Side-chain choices for a minibinder against a DUF397 protein

A tyrosine stands on a strand of the target, a DUF397 domain-containing protein from Actinomycetes, offering both an aromatic ring and a hydroxyl group. Leucine, valine and phenylalanine side chains make much of the surrounding site nonpolar.

Target sequence: MQHVSNGIPATELRGAVWRKSHHSNPEGNCVELAALPDGSVAVRNSRHPEGPALVYTSAEISAFVRGVKDGDFDGLLPGR

Starting minibinder, 73 residues: GEEEGGESLSDEQVEAFLKVLEKQAPDLPPEIREYVERNLKRRPWAVALKLKNHGSPAAHNLSEAVIALIISQ

The predicted pose of the binder on its target:
């Protein structure tokens, strides 16, 4: 089982398949995401692909999604 | 330098985030709150990293909210 920590250089995530977050924007000014084997998601800045990655566990993602559905972020993410 | 076509958030997004931050994480250290206020518009990625590194559950959720705002550009 592979575990990664927040702030790991994105280049250290061997085998990660980075996808642009949405819109096929050819300029690369977007957030990129990689699904990790344990269900975590790594996030990097496409403008600094060698920089630190943010790593969210599946539990952290679930808590955020639940907060969105519960209205915790109403007024902030209205088009969700 | 300023990146106008990149990661900058709108003034409306910044104002909305700061209201949510006050409600969801009122006990953030002042230096973290000031960093967010100073940097969120033009450097939202740096703010997301700062909040994630702070490490409280509310800060984690707020860092994900910043990422969602960046994606919605």
């Amino acid at each position: 089982m592979q575990h990664v920590s927040n702030g790991i250089p994105a280049t250290e995530l061997r085998g990660a398949v980075w996808r642009k977050s949405h819109h096929s924007n050819p300029e690369g000014n977007c957030v990129e995401l990689a699904a990790l084997p344990d269900g975590s998601v790594a996030v990097r800045n496409s403008r600094h692909p060698e920089g630190p990655a943010l790593v969210y566990t599946s539990a952290e993602i679930s808590a955020f999604v639940r907060g969105v559905k519960d209205g915790d972020f109403d007024g902030l993410l209205p088009g969700r | 330098g300023e990146e106008e076509g990149g990661e900058s958030l709108s003034d409306e997004q910044v104002e909305a985030f700061l209201k949510v931050l006050e409600k969801q994480a009122p006990d953030l250290p002042p230096e973290i709150r000031e960093y967010v206020e100073r940097n969120l518009k033009r450097r939202p990625w740096a703010v997301a990293l700062k909040l994630k590194n702070h490490g409280s559950p509310a800060a984690h959720n707020l860092s994900e909210a910043v990422i969602a705002l960046i994606i919605s550009q």

All structures and outcomes here are computed rather than measured, with each effect judged by comparing predicted interfaces. Each step modifies the current lead, initially the starting design. Residues belong to the binder unless marked as the target's.

1. Problem: What does K52R+L69Y do? Solution: Predicted binding is much weaker. In the current lead, K52 on helix 3 hydrogen-bonds to the backbone of target V55 and forms a salt bridge with target E60, while L69 on helix 4 rests against target L76 and L77. Larger side chains may fit poorly, but the variant cannot be placed reliably.

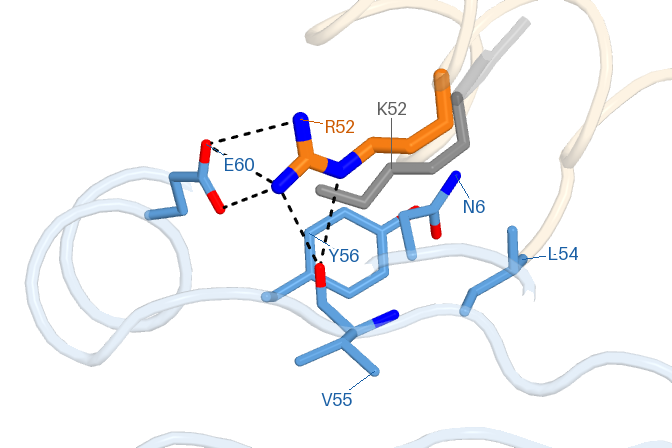
K52R near target N6, L54, V55, Y56 and E60, with the old side chain gray, the new one orange and target residues blue. Dashes in these pictures mark polar contacts in a single prediction; a bond that most other predictions lack is treated as absent in the text.

2. Problem: How does L49A+L69A+I71Y fare? Solution: It is predicted to be strongly deleterious. The alanines shorten side chains that meet target L54, L76 and L77, and tyrosine may crowd target S21 and V31. With no dependable model of the complex, the cause stays open.

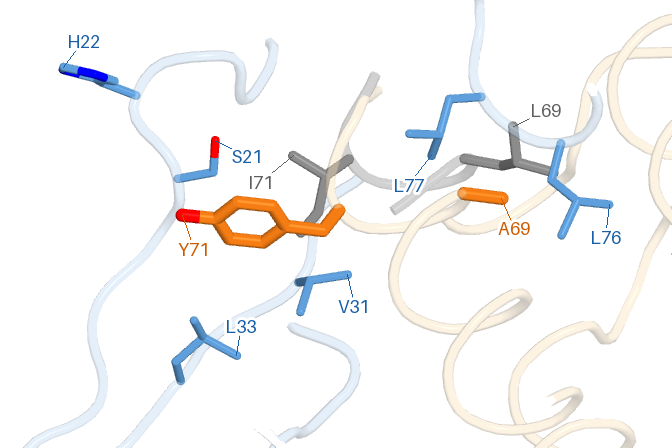
I71Y+L69A near target S21, V31, L76 and L77.

3. Problem: What follows from A65Y+I70M+S72L? Solution: Computed binding goes down, and the binding geometry becomes uncertain. Beforehand, A65 sits against target F64 and F73, I70 meets target V31, and S72 has no steady partner. Helix 4 may not accommodate the combined bulk.

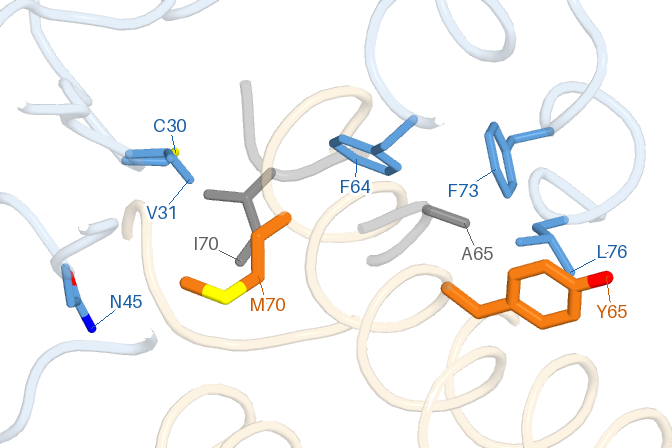
A65Y+I70M near target V31, F64 and F73.

4. Problem: What is the effect of G5D+S63A? Solution: The variant is expected to be a weaker binder. G5 only grazes target N29, whereas S63 hydrogen-bonds to target Y56. Losing the serine hydroxyl is a plausible cost, though the new contacts cannot be trusted.

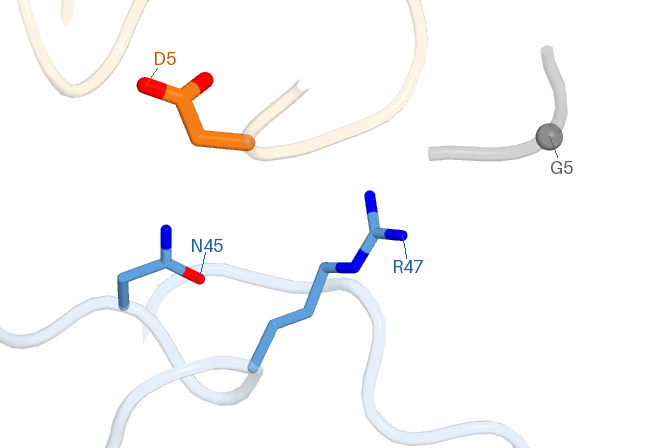
G5D, overlaid on the current lead's pose, near target N45 and R47.

5. Problem: How does L49M alone compare? Solution: Predicted binding is much stronger, making this the current lead. On helix 3, methionine keeps leucine's contact with target L54 and also reaches target P52. Its longer, flexible chain probably follows this surface better. Elsewhere, Q24 gains packing against target D72, and I67 against target Y56.

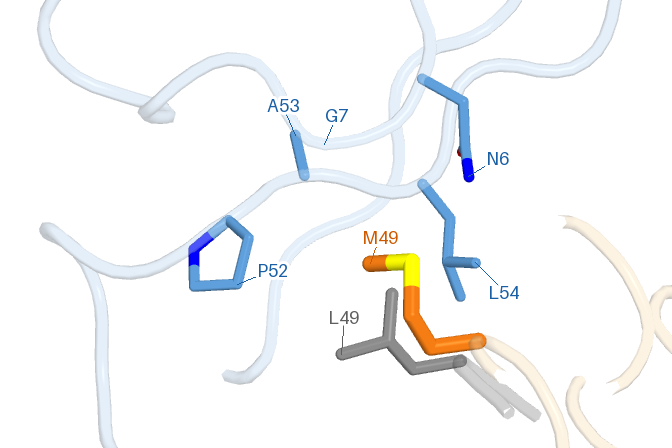
L49M near target G7, P52 and L54.

6. Problem: What happens with L69A alone? Solution: Computed binding drops sharply. Alanine still touches target L76 but no longer reaches target L77, and I67 loses target V43 and Y56. Leucine's reach across this nonpolar loop may help seat helix 4.

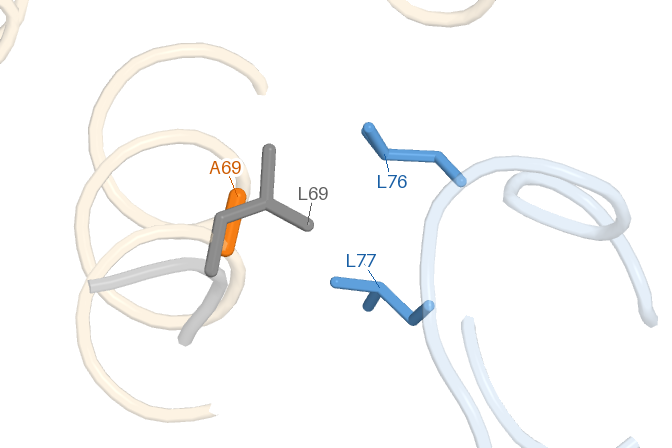
L69A beside target L76 and L77.

7. Problem: Where does E7V+I71A rank? Solution: The pair is predicted to be beneficial and is carried forward. Position 7 only skims the target before and after. A71 retains contact with target V31, and its backbone gains a hydrogen bond to target N29. The smaller side chain may allow a closer approach, although neither replacement is tested alone.

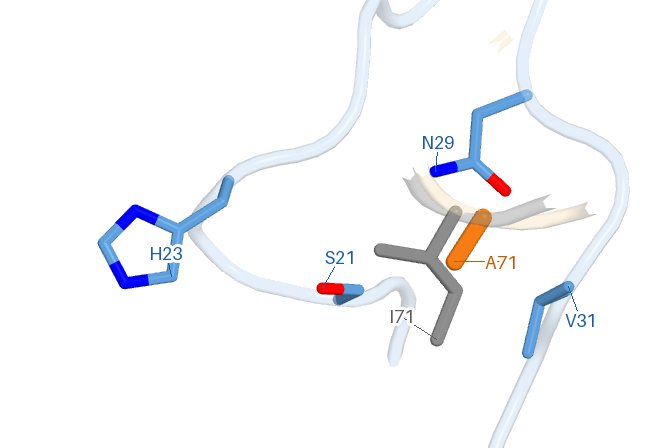
I71A near target S21, H23, N29 and V31.

8. Problem: What does E2H+Q24S+S63T do? Solution: Predicted binding is far weaker. S24 loses glutamine's contact with target D72, and T63 loses serine's hydrogen bond to target Y56, perhaps because its extra methyl group misdirects the hydroxyl. Position 2 has no lasting contact in either form.

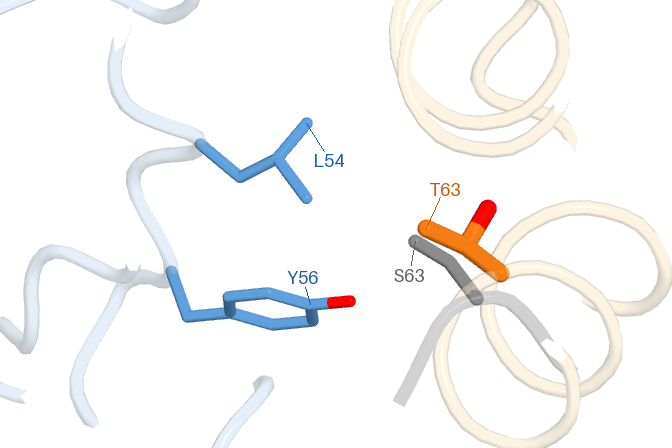
S63T beside target L54 and Y56.

9. Problem: How does E64N fare? Solution: It is predicted to be strongly deleterious. E64 lies against target Y56 and F64, but asparagine keeps only the latter, and N61 also loses its hold on target F64. The shorter chain seems unable to span both rings, though lost charge could also matter.

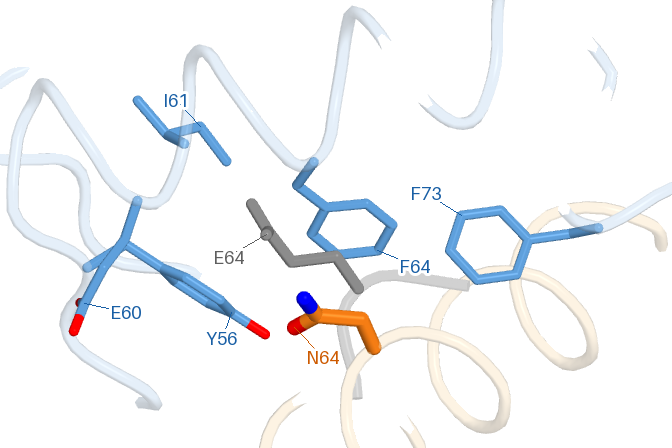
E64N near target Y56, I61 and F64.

10. Problem: What comes of E64L+A71I? Solution: It is predicted to be roughly neutral, so the current lead stays. L64 touches target Y56 and F64 and adds target I61, suggesting that charge is dispensable here. I71 keeps target V31 but loses the backbone bond to target N29, so opposing effects may cancel.

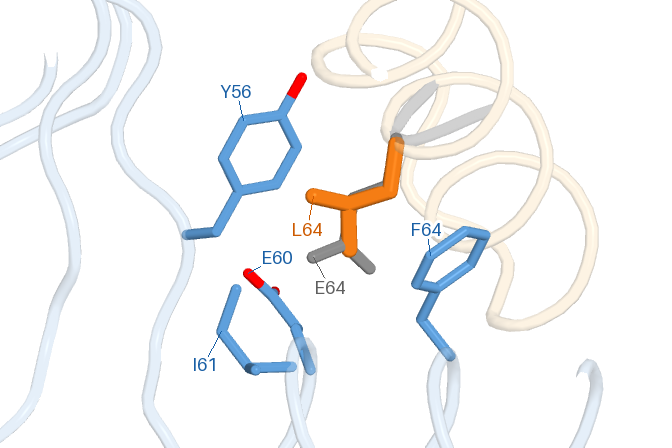
E64L near target Y56, I61 and F64.

11. Problem: What is expected of M49P+N61I? Solution: Computed binding goes down steeply. Proline keeps target L54, gives up target G7 and P52, and may distort helix 3. Isoleucine adds contact with target A63, but its side chain cannot make asparagine's hydrogen bond to the backbone of target F64. Either loss could be responsible.

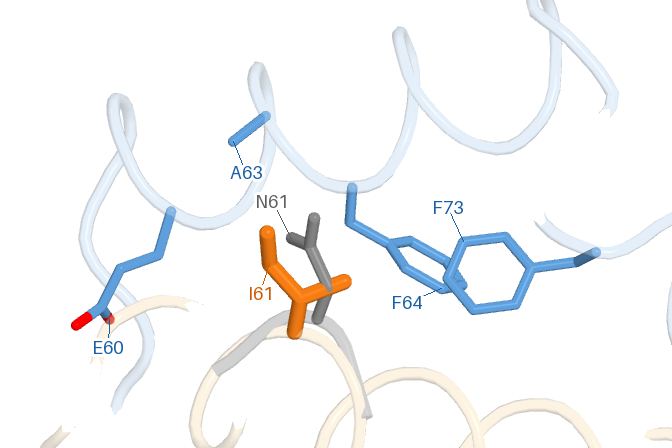
N61I near target A63, F64 and F73.

12. Problem: How does G5F+A48W compare? Solution: It is expected to be a much weaker binder. G5 and A48 lightly brush target R47 and L54, respectively. Tryptophan may be too large for the gap beside helix 3, but no reliable arrangement emerges to confirm this.

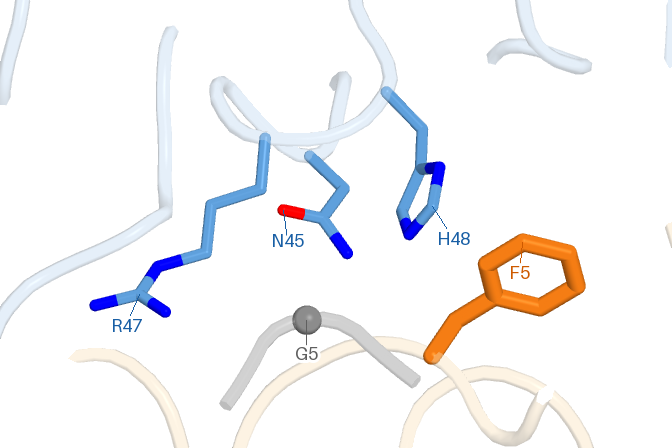
G5F, overlaid on the current lead's pose, near target N45, R47 and H48.

13. Problem: What does E64D do? Solution: Predicted binding is much weaker. Aspartate hydrogen-bonds to target Y56 and touches target F64 and F73, but no longer packs against the tyrosine. Since the charge is unchanged, this result, with steps 9 and 10, suggests that position 64 needs enough nonpolar surface to bridge target Y56 and F64.

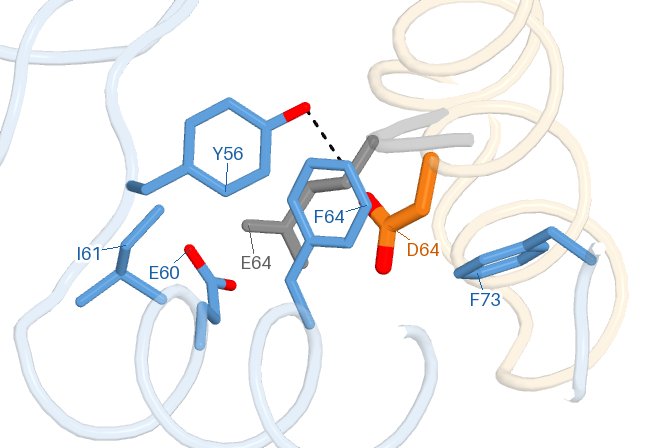
E64D near target Y56, F64 and F73.

14. Problem: What is the effect of G5H? Solution: Computed binding is essentially unchanged, and the replacement is not kept. Glycine's faint contact with target R47 disappears, and histidine finds no regular partner, so this loop position probably contributes little directly.

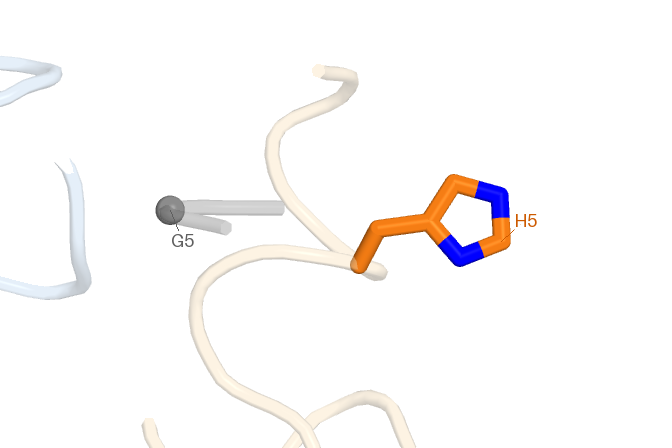
G5H, with the earlier binder overlaid on the new pose and no target residue close enough to draw.

15. Problem: How does E22D+W45F+H60V fare? Solution: Computed binding goes up, and this becomes the current lead. F45 keeps target V31, R44 and N45, trading target V43 and L54 for target C30. V60 gives up histidine's hydrogen bond to target E60 but still touches it and adds target Y56. Position 22 stays off the interface, and A71 loses its bond to target N29. Compact nonpolar side chains may fit better, but the credit cannot be divided.

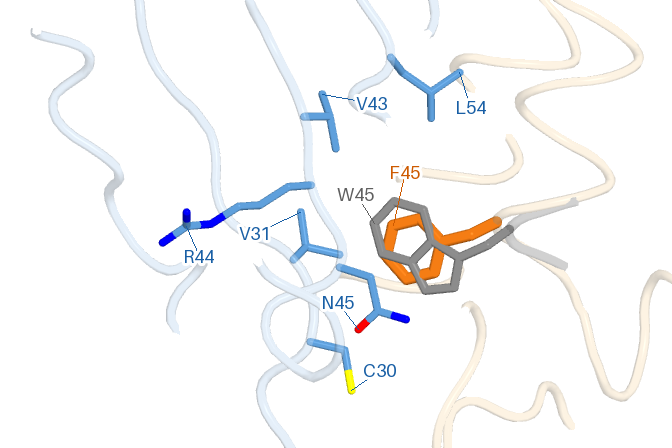
W45F near target C30, V31, V43, R44, N45 and L54.

16. Problem: What follows from G5T+A65W? Solution: The pair is predicted to be deleterious. Position 5 remains peripheral. W65 keeps target F64 and F73 and adds target V68, L76 and L77, yet N61 loses its hydrogen bond and I67 loses target Y56. The large ring may wedge its neighbors away.

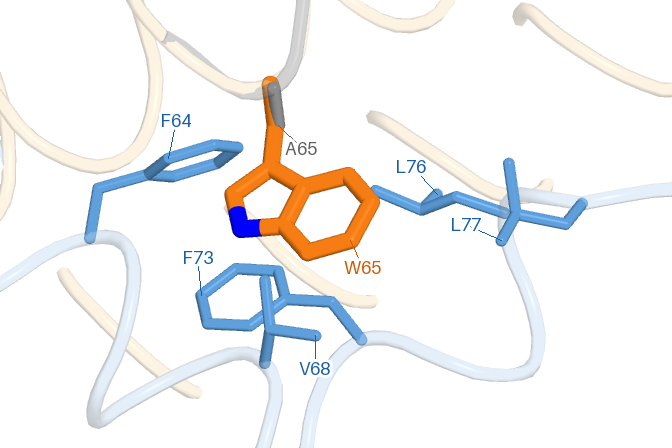
A65W among target F64, V68, F73, L76 and L77.

17. Problem: Where does N61S+A71E rank? Solution: Predicted binding is far weaker, with no trustworthy placement of the binder. Serine may be too short to reach the backbone of target F64 as N61 does, and glutamate would bring charge to where A71 meets the nonpolar target V31.

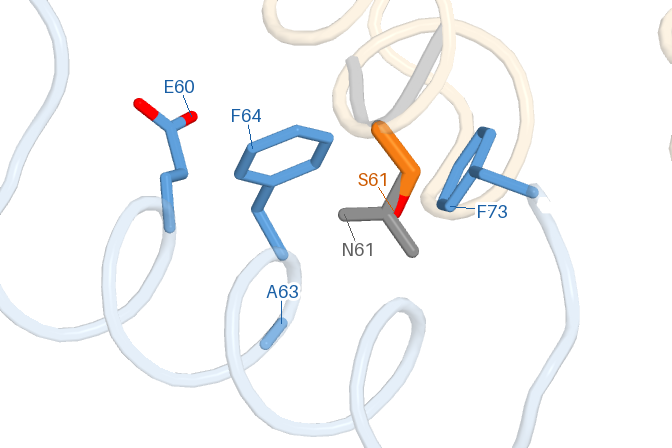
N61S, overlaid on the current lead's pose, near target A63, F64 and F73.

18. Problem: What happens with F17G+A71N? Solution: It is expected to be a much weaker binder. Glycine removes the ring that contacts target L76 and may loosen helix 1, while asparagine puts a polar group by target V31. The complex is too uncertain to check either idea.

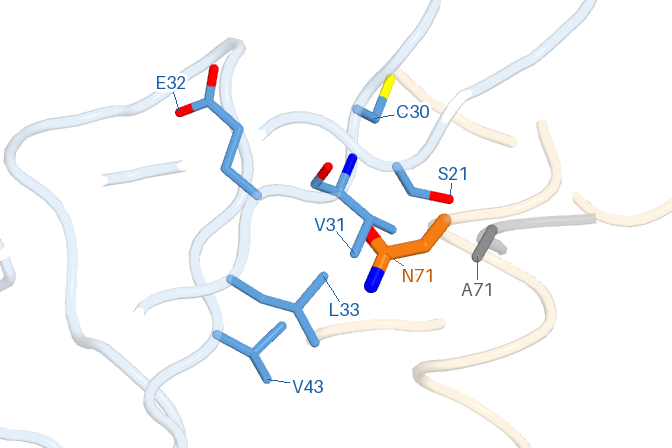
A71N, overlaid on the current lead's pose, near target S21, V31 and L33.

19. Problem: What does A16L+V60R+L69F do? Solution: Computed binding falls sharply. L16 makes firmer contact with target G75 and L76, and R60 forms a salt bridge with target E60 but leaves target Y56. F69 only grazes target L76 and L77, where leucine sat snugly. The lost packing may outweigh the gains.

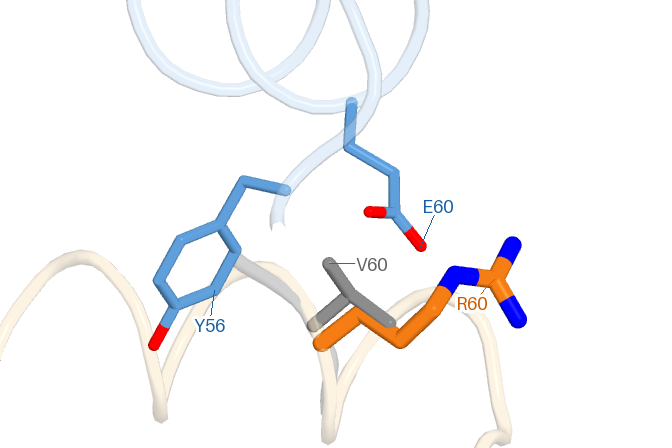
V60R beside target Y56 and E60.

The best design overall comes from step 15 and carries E7V+E22D+W45F+L49M+H60V+I71A. Its interface is modelled with confidence, and its predicted binding is much stronger than that of the starting design.

Final sequence: GEEEGGVSLSDEQVEAFLKVLDKQAPDLPPEIREYVERNLKRRPFAVAMKLKNHGSPAAVNLSEAVIALIASQ

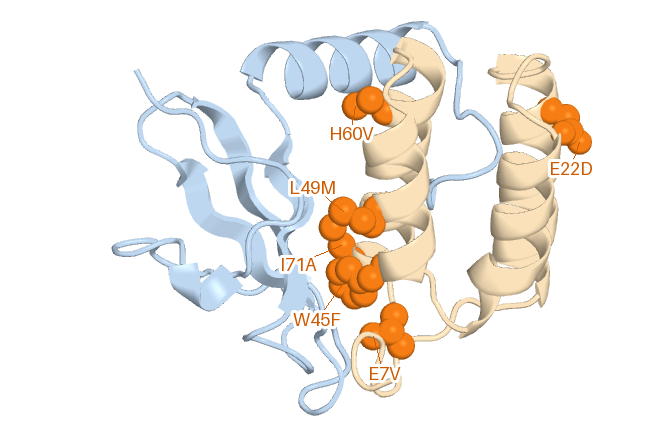
The final complex, with the target pale blue, the binder pale orange and side chains that differ from the start as orange spheres.

Against this target, the predictions favor closely fitted nonpolar packing from helices 3 and 4, supported by F17 and V20 on helix 1. The clearest preferences come from single replacements: flexible methionine at 49 against target P52 and L54, leucine at 69 across target L76 and L77, and a side chain at 64 that spans target Y56 and F64, as glutamate and apparently leucine do.

Combined replacements give more tentative support to phenylalanine at 45, valine at 60 and alanine at 48, 65 and 71. They also favor keeping the polar links from K52 to target V55 and E60, from N61 to the backbone of target F64, and from S63 to target Y56. The predictions disfavor asparagine or aspartate at 64 and alanine at 69 and, less certainly, proline at 49, aromatic bulk at 48, 65 or 69, and polar side chains at 71.